Shaping a nanobody against ChrB

How does a nanobody hold a surface where oily side chains sit among charged ones? That is the problem posed by this site on ChrB, a protein from a mine drainage metagenome. Covering a hydrophobic group is generally favorable, but taking water away from a charge is costly unless a partner replaces it.

Here is the target, which may be one domain of the protein: MTWVTERRPHVDRCASAWFIRRFVDGKAVFRFIERGETIPRGSIPYDLPSAALGHHGRLVTFDALLAKYPRKDGGLSRMADLVRDIDLGIFRLPESHGLDHILYGLLLAEADDREILRQTHPIFEGLYRYLGGEGET

And here is our starting nanobody: EVQLVESGGGLVQPGGSLRLSCAASGRTIDDYNMGWFRQAPGQEREFVALIVHDDGYTDYSDSAKGRFTISRDNAKNTVYLQMNSLKPEDTGVYFCAAKGTSYPGRFYWGQGTQVTVSS

Here is the predicted structure of the unmutated complex.
């Protein structure tokens, strides 16, 4: 399936893309649009103003994905805590500043958003496994 | 780019109150999660309070809960921290922070305002 989100993905959208490819759609293809552009027909939007899979209140898009595709997995719960800590600007967790800086730096260095997702996938995979994830490789 | 300037710090007796202000410029705060952090000498900067950009949800550190209140006035492009029942442990430099909710999603700091709680 084709998944669509806003261009220039940061922590939430990159973590969300990792989760989608890892647990929801192993053949996921990602496309990036400007805010307000027409969503491509037959695509699944996430973290866009009209998307059901999106940010609301204190919850981030990663939380919405976990709610729609539930899994009993402490590593995913800890990943969600970290994504919220960064995306909401709390920065209470020890990984938060480092991960935020790395992903921001990648956005500065790389103009191709598909390449950002490719580069960040192993980062989130490694983090997930460190956080005690039970997922398959 | 958003620029943040804190004010309202000072010397206060234990049990007293202060109201900190954070004036934002360059961008409106409507699209930012706003927060307050503090740093005591020799310590790392620590989270105090958050207010989320779209629904006004607030969160606080354990030490701030029940004593401090974060609020925002989007018309004045300003965020506030009302601090009540102040303790010597609240002494430090208080920083306003803004986290963008869309690209580039950058985290911005003010220069800080000193709060000293001493008898």
């Amino acid at each position: 399936m084709t998944w669509v989100t806003e261009r220039r993905p940061h922590v939430d959208r990159c973590a969300s893309a990792w989760f989608i490819r890892r647990f929801v759609d192993g053949k996921a293809v990602f496309r990036f649009i400007e805010r307000g552009e027409t969503i491509p027909r037959g695509s699944i939007p996430y973290d866009l103003p009209s998307a059901a899979l999106g940010h609301h209140g204190r919850l981030v898009t990663f939380d919405a994905l976990l709610a729609k595709y539930p899994r009993k997995d402490g590593g995913l719960s800890r990943m969600a805590d970290l994504v919220r800590d960064i995306d909401l600007g709390i920065f209470r967790l020890p990984e938060s500043h480092g991960l935020d800086h790395i992903l921001y730096g990648l956005l500065l260095a790389e103009a191709d958003d598909r390449e950002i997702l490719r580069q960040t996938h192993p980062i989130f995979e490694g983090l997930y496994r460190y956080l005690g994830g039970e997922g398959e490789t | 780019e958003v620029q943040l300037v804190e004010s309202g710090g000072g010397l206060v007796q234990p049990g007293g109150s202060l109201r900190l202000s954070c004036a934002a410029s360059g961008r409106t705060i409507d699209d930012y999660n706003m927060g307050w952090f503090r740093q005591a000498p020799g310590q790392e900067r620590e989270f105090v309070a958050l207010i989320v950009h779209d629904d006004g949800y607030t969160d606080y550190s354990d030490s701030a809960k029940g004593r401090f209140t974060i609020s925002r006035d989007n018309a004045k492009n300003t965020v506030y921290l009302q601090m009540n029942s102040l303790k010597p442990e609240d002494t430090g430099v208080y920083f306003c922070a803004a986290k963008g909710t869309s690209y580039p999603g950058r985290f911005y700091w003010g220069q800080g305002t000193q709060v000293t709680v001493s008898s």

Every structure and outcome we discuss is computed, so take them as likely predictions that no measurement has verified. Numbering runs sequentially along each chain, with no antibody scheme.

At the start, the binder's N33, F37, F47 and L50 gather around target L88 and I90. CDR2 lies against target G57 and R58, while CDR3 reaches target R8, F91 and Y104 and pairs its K99 with target D100. Each variant is built on the best design so far, which we call the template.

1. With N33->R in CDR1, the binder is predicted to bind worse. The asparagine rests against target L88, whereas the arginine variant cannot be placed reliably. A long, charged side chain may be hard to accommodate here.

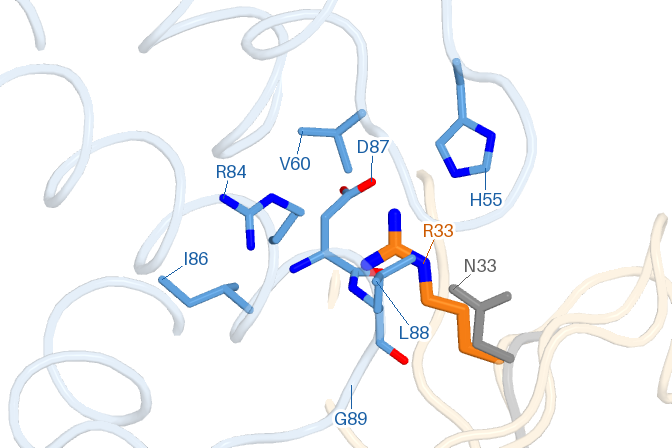
N33->R, with the variant laid onto the earlier pose near target H55, D87 and L88, shows the old side chain in gray, the new in orange and the target's residues in blue. In every panel, a dashed line is a polar contact in that particular model; the text goes by what most predictions agree on, which may be fewer bonds.

2. Predicted binding with D55->L in CDR2 worsens. The aspartate only grazes target G57, and the variant has no dependable pose. So faint a contact does not explain the loss.

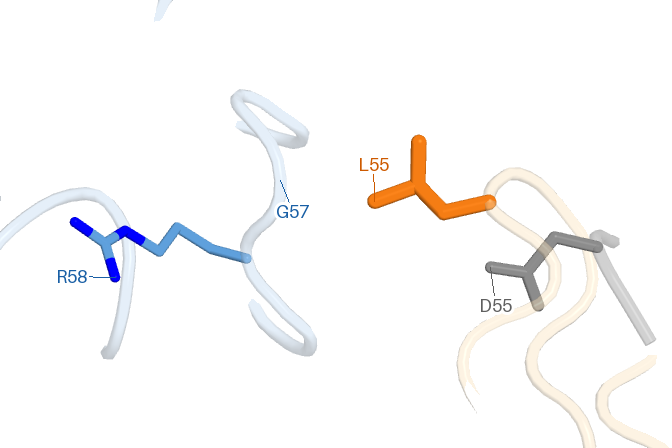
D55->L is shown beside target G57 and R58.

3. Judged against the template, F107->K in CDR3 improves modelled binding. Phenylalanine touches target G89 and F91; lysine keeps only F91. Over in CDR2, D54 gains a hydrogen bond to the backbone of target G57, and D59 a salt bridge with target R92. Perhaps the flexible lysine lets the whole binder settle more comfortably. This becomes our template.

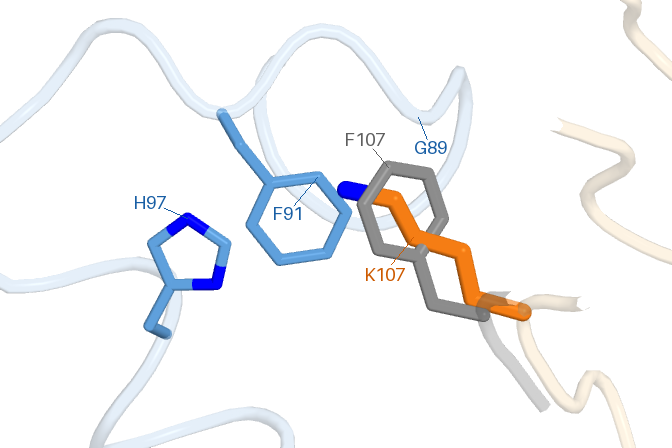
F107->K is shown with target G89, F91 and H97.

4. Next we look at P104->Y in CDR3, which hardly moves predicted binding. Proline just brushes the target's Y104, while the new ring lies against both that residue and target L107. However, binder R106 loses its contact with target Y104, so gain and loss may cancel. We keep the proline.

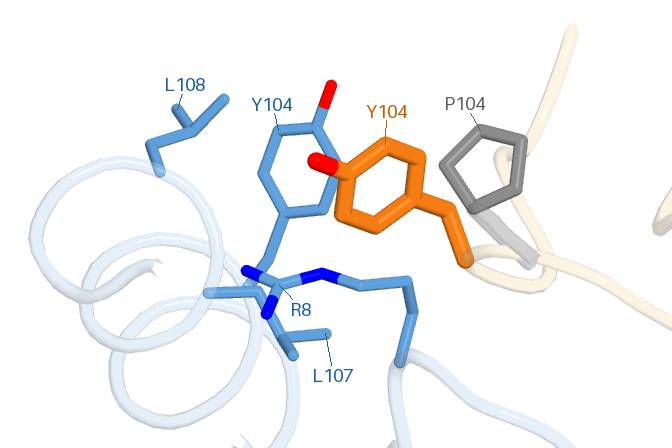
P104->Y appears among target R8, Y104 and L107.

5. For D54->N + D59->Y + R106->T, the prediction is a large step back from the template. The original residues supply CDR2's hydrogen bond to target G57, its salt bridge with target R92, and a CDR3 contact with target Y104. No trustworthy pose emerges, and we cannot divide the blame.

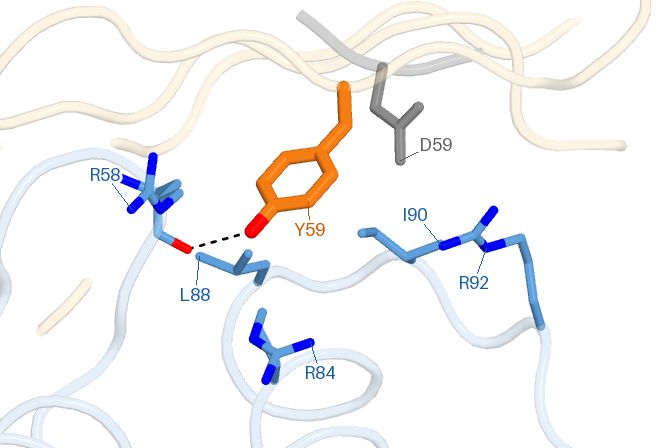
D59->Y is drawn near target R58, I90 and R92.

6. Relative to the template, Y57->W in CDR2 leaves the computed association about the same. Either ring lies against target R58, suggesting that both offer the flat face arginine likes. Binder N33 gains a hydrogen bond to the backbone of target D87 without evident benefit, and the template stands.

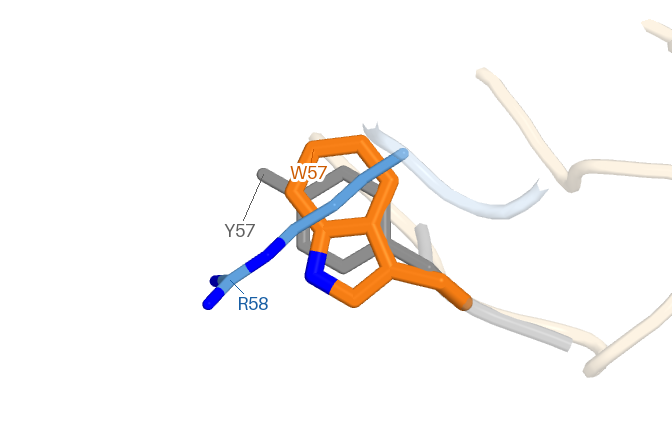
Y57->W is shown beside target R58.

7. With D55->L + K99->N + Y103->Q in place, the binder is expected to bind far worse. In the template, CDR2's D55 skims target G57; in CDR3, K99 touches target D87 and G89 and pairs with target D100, while Y103 meets target R8. The variant's pose is uncertain. Short, neutral asparagine cannot form that salt bridge, but the other mutations may contribute too.

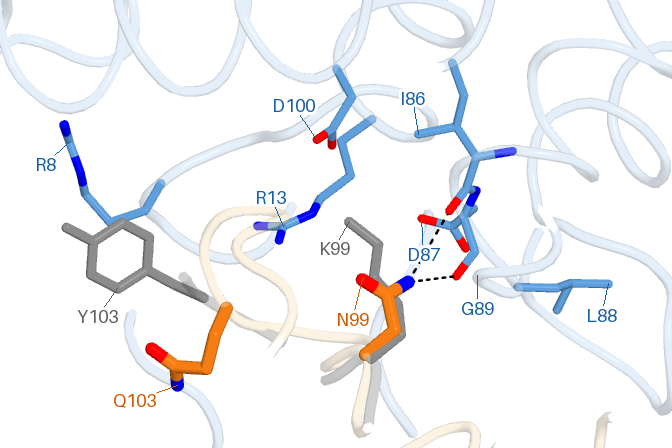
K99->N + Y103->Q are drawn with target R8, D87, G89 and D100.

8. Modelled binding with D54->A + S102->I + Y103->M worsens. Alanine gives up the hydrogen bond to target G57, and binder V52 loses that glycine too. In CDR3, isoleucine retains only one of serine's faint contacts, with target R35, while methionine keeps target R8 and adds R7. A loosened CDR2 is a plausible cause, though it is not isolated.

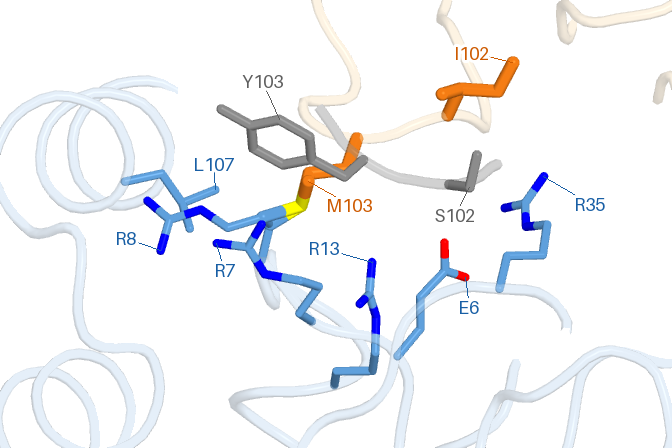
S102->I + Y103->M appear near target E6, R7, R8 and R35.

9. Compared with the template, S102->Y in CDR3 brings no real change in predicted binding. Serine scarcely reaches target E6, R13 and R35; tyrosine settles against target R35 and D47. The cost of covering charged groups may offset the added contact. Serine stays.

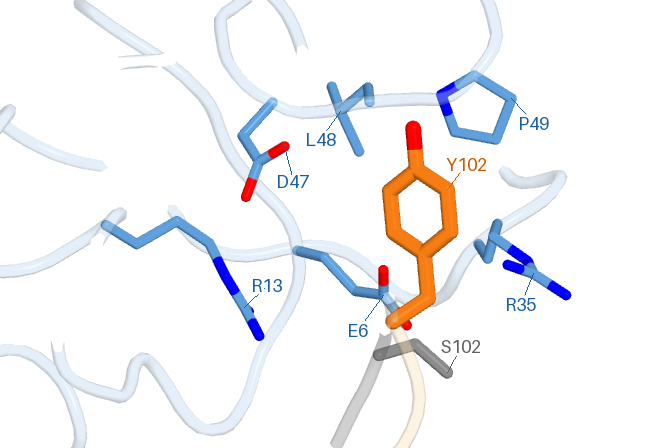
S102->Y is shown with target E6, R13, R35 and D47.

10. Now consider D55->L + Y103->S + K107->R, which leaves computed binding about level. Leucine grazes target H56 as well as G57, serine gives up target R8, and arginine takes over lysine's contact with target F91. Binder K99 also loses its salt bridge to target D100. The contacts do not explain why these losses, or the previously harmful leucine, are tolerated. We carry none of it forward.

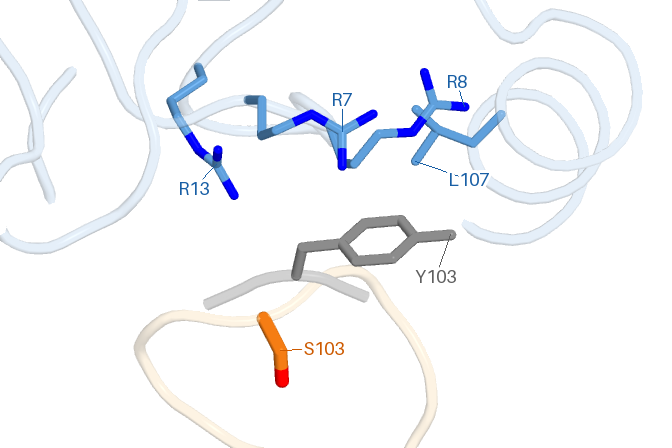
Y103->S is drawn near target R7, R8, R13 and L107.

11. For D54->Q in CDR2, the prediction is roughly a tie with the template. The hydrogen bond moves from the backbone of target G57 to that of target H55. Binder V52 leaves target G57, but binder D55 bonds to its backbone, and binder N33 to that of target D87. One polar network seems to substitute for another, and we retain the aspartate.

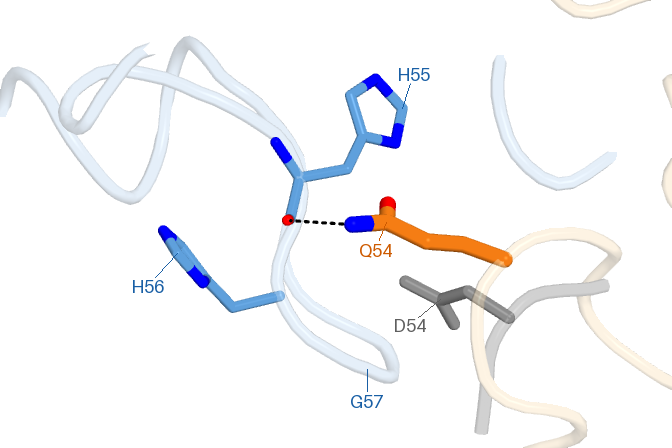
D54->Q appears beside target H55, H56 and G57.

12. Relative to the template, K107->D in CDR3 weakens the modelled association. Lysine lies along target F91, which aspartate hardly reaches. Binder N33 also loses target L88, and binder K99 loses target D87. The position seems to prefer length, positive charge, or both.

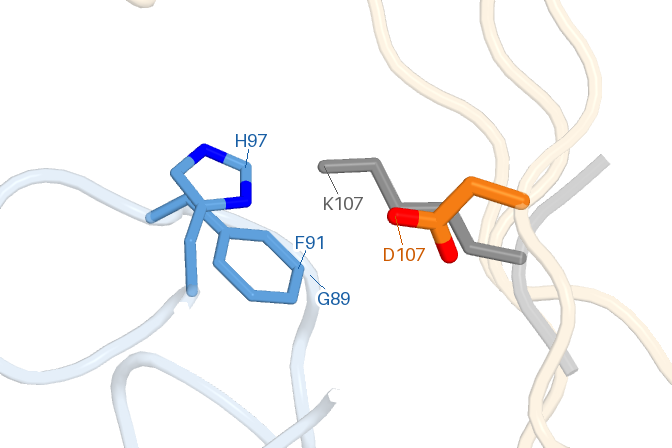
K107->D is shown with target G89, F91 and H97.

13. With N33->F + D59->E + P104->Y, one mutation in each CDR, the binder is predicted to bind worse. Phenylalanine keeps target L88 and adds H55, and tyrosine firms up the contact with target Y104. But glutamate loses the salt bridge to target R92 and merely brushes I90, while binder K99 and R106 part from target D100 and Y104, respectively. The lost charge pairs may outweigh the added packing.

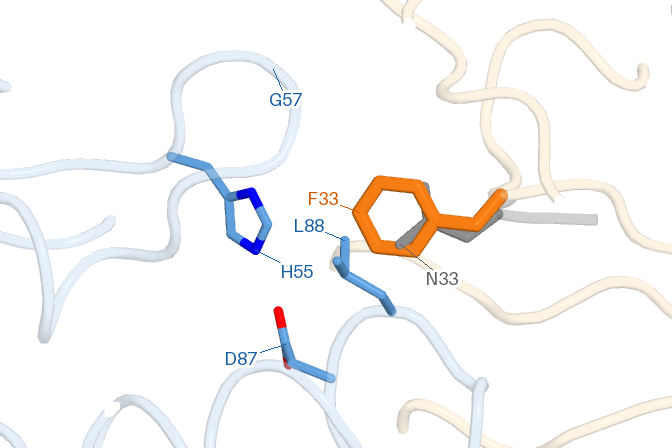
N33->F is drawn among target H55, G57, D87 and L88.

14. Expected binding with D54->K + R106->Y + K107->D worsens sharply. The template's residues meet target G57, Y104 and F91, respectively, and the variant yields no convincing pose. The aspartate is already unfavorable alone; reversing a CDR2 charge and removing the arginine may compound it.

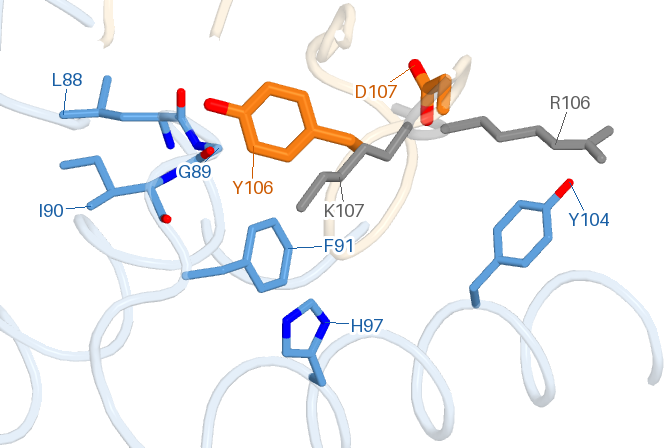
R106->Y + K107->D, with the variant laid onto the earlier pose, appear near target G89, F91, H97 and Y104.

15. Judged against the template, R106->Y alone diminishes predicted binding. Arginine rests on target Y104; tyrosine instead meets target F91 and hydrogen-bonds to the backbone of G89. The pose shifts, adding hydrogen bonds to target R92 and D87, but separating binder N33, F37 and F47 from target L88, I90 and R92, respectively. The new bonds apparently do not repay the lost packing.

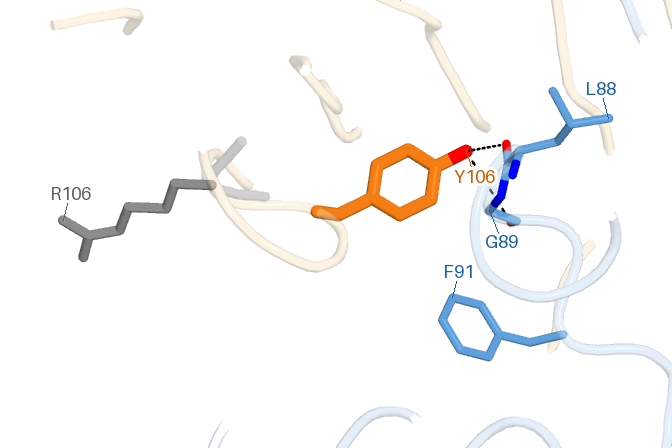
R106->Y, with the old binder laid onto the new pose, is shown near target L88, G89 and F91.

16. We turn to L50->V in CDR2, which improves computed binding. Leucine touches target L88 and I90, valine only I90. Binder N33 gains a hydrogen bond to the backbone of target D87, and binder K99 trades target D87 for I86. The smaller side chain may let its neighbors seat better. This variant, still carrying K107, becomes the template.

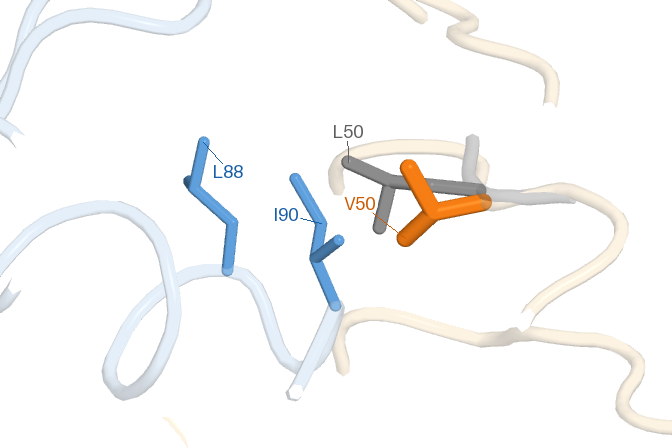
L50->V is shown beside target L88 and I90.

17. For Y57->W + G100->E + P104->Y, the prediction is a large advance on the template. Tryptophan keeps the contact with target R58, and CDR3 position 100 has no stable target contact before or after. Where proline meets target Y104, tyrosine also reaches target L107 and R8, hydrogen-bonding to the arginine. Binder Y103 leaves target L107, and its backbone bonds to target E6 and R13. Both aromatic mutations are neutral alone on the earlier template, so the gain may depend on their combination, on V50, or on glutamate's charge suiting an arginine-rich site. We keep all three.

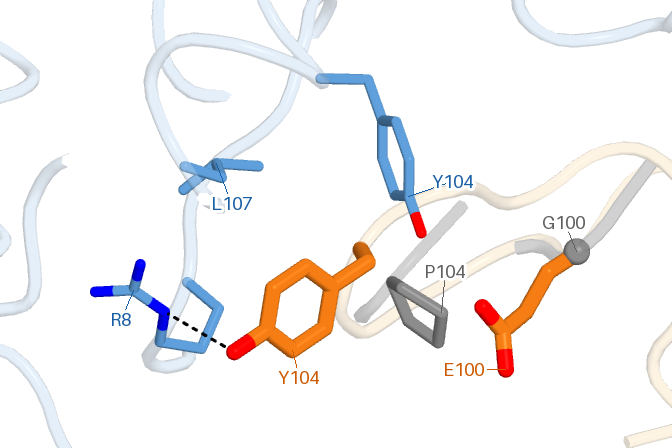
G100->E + P104->Y are drawn with target R8, Y104 and L107.

The best design overall carries L50->V + Y57->W + G100->E + P104->Y + F107->K. It has a confidently modelled interface and is predicted to bind far better than the start.

Its sequence is: EVQLVESGGGLVQPGGSLRLSCAASGRTIDDYNMGWFRQAPGQEREFVAVIVHDDGWTDYSDSAKGRFTISRDNAKNTVYLQMNSLKPEDTGVYFCAAKETSYYGRKYWGQGTQVTVSS

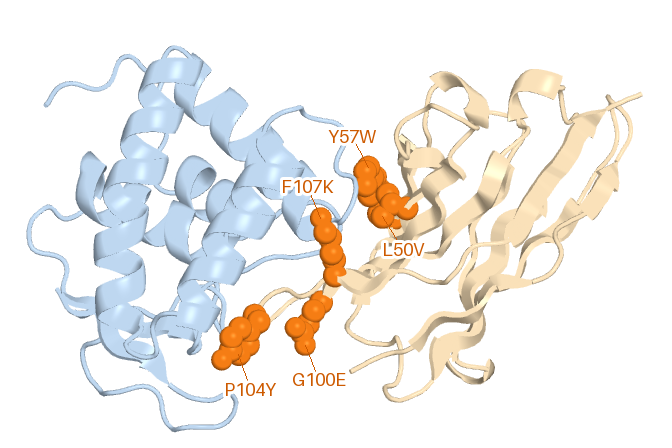
The whole final complex shows the target in pale blue and the binder in pale orange, with side chains that differ from the start as orange spheres.

So what does this target want? At the center, the predictions favor hydrophobic cover for target I90, from the binder's aromatic F37 and F47 and a compact valine at 50, with a small polar N33 beside target D87 and L88. In CDR2, they favor a hydrogen-bonding side chain at 54, an aromatic ring at 57 against target R58, and aspartate at 59 opposite target R92.

In CDR3, they favor lysine at 99 near target D100, arginine at 106 on target Y104, and a long, positive side chain at 107 along target F91. Tyrosine at binder position 104 and the backbone of its neighbor Y103 engage target E6, R8 and R13, though the predicted benefit appears only in company with V50, W57 and E100.

The predictions argue against arginine at binder position 33, leucine at 55 on its own, tyrosine at 106 and aspartate at 107, and more broadly against added bulk that displaces existing packing and charge pairs.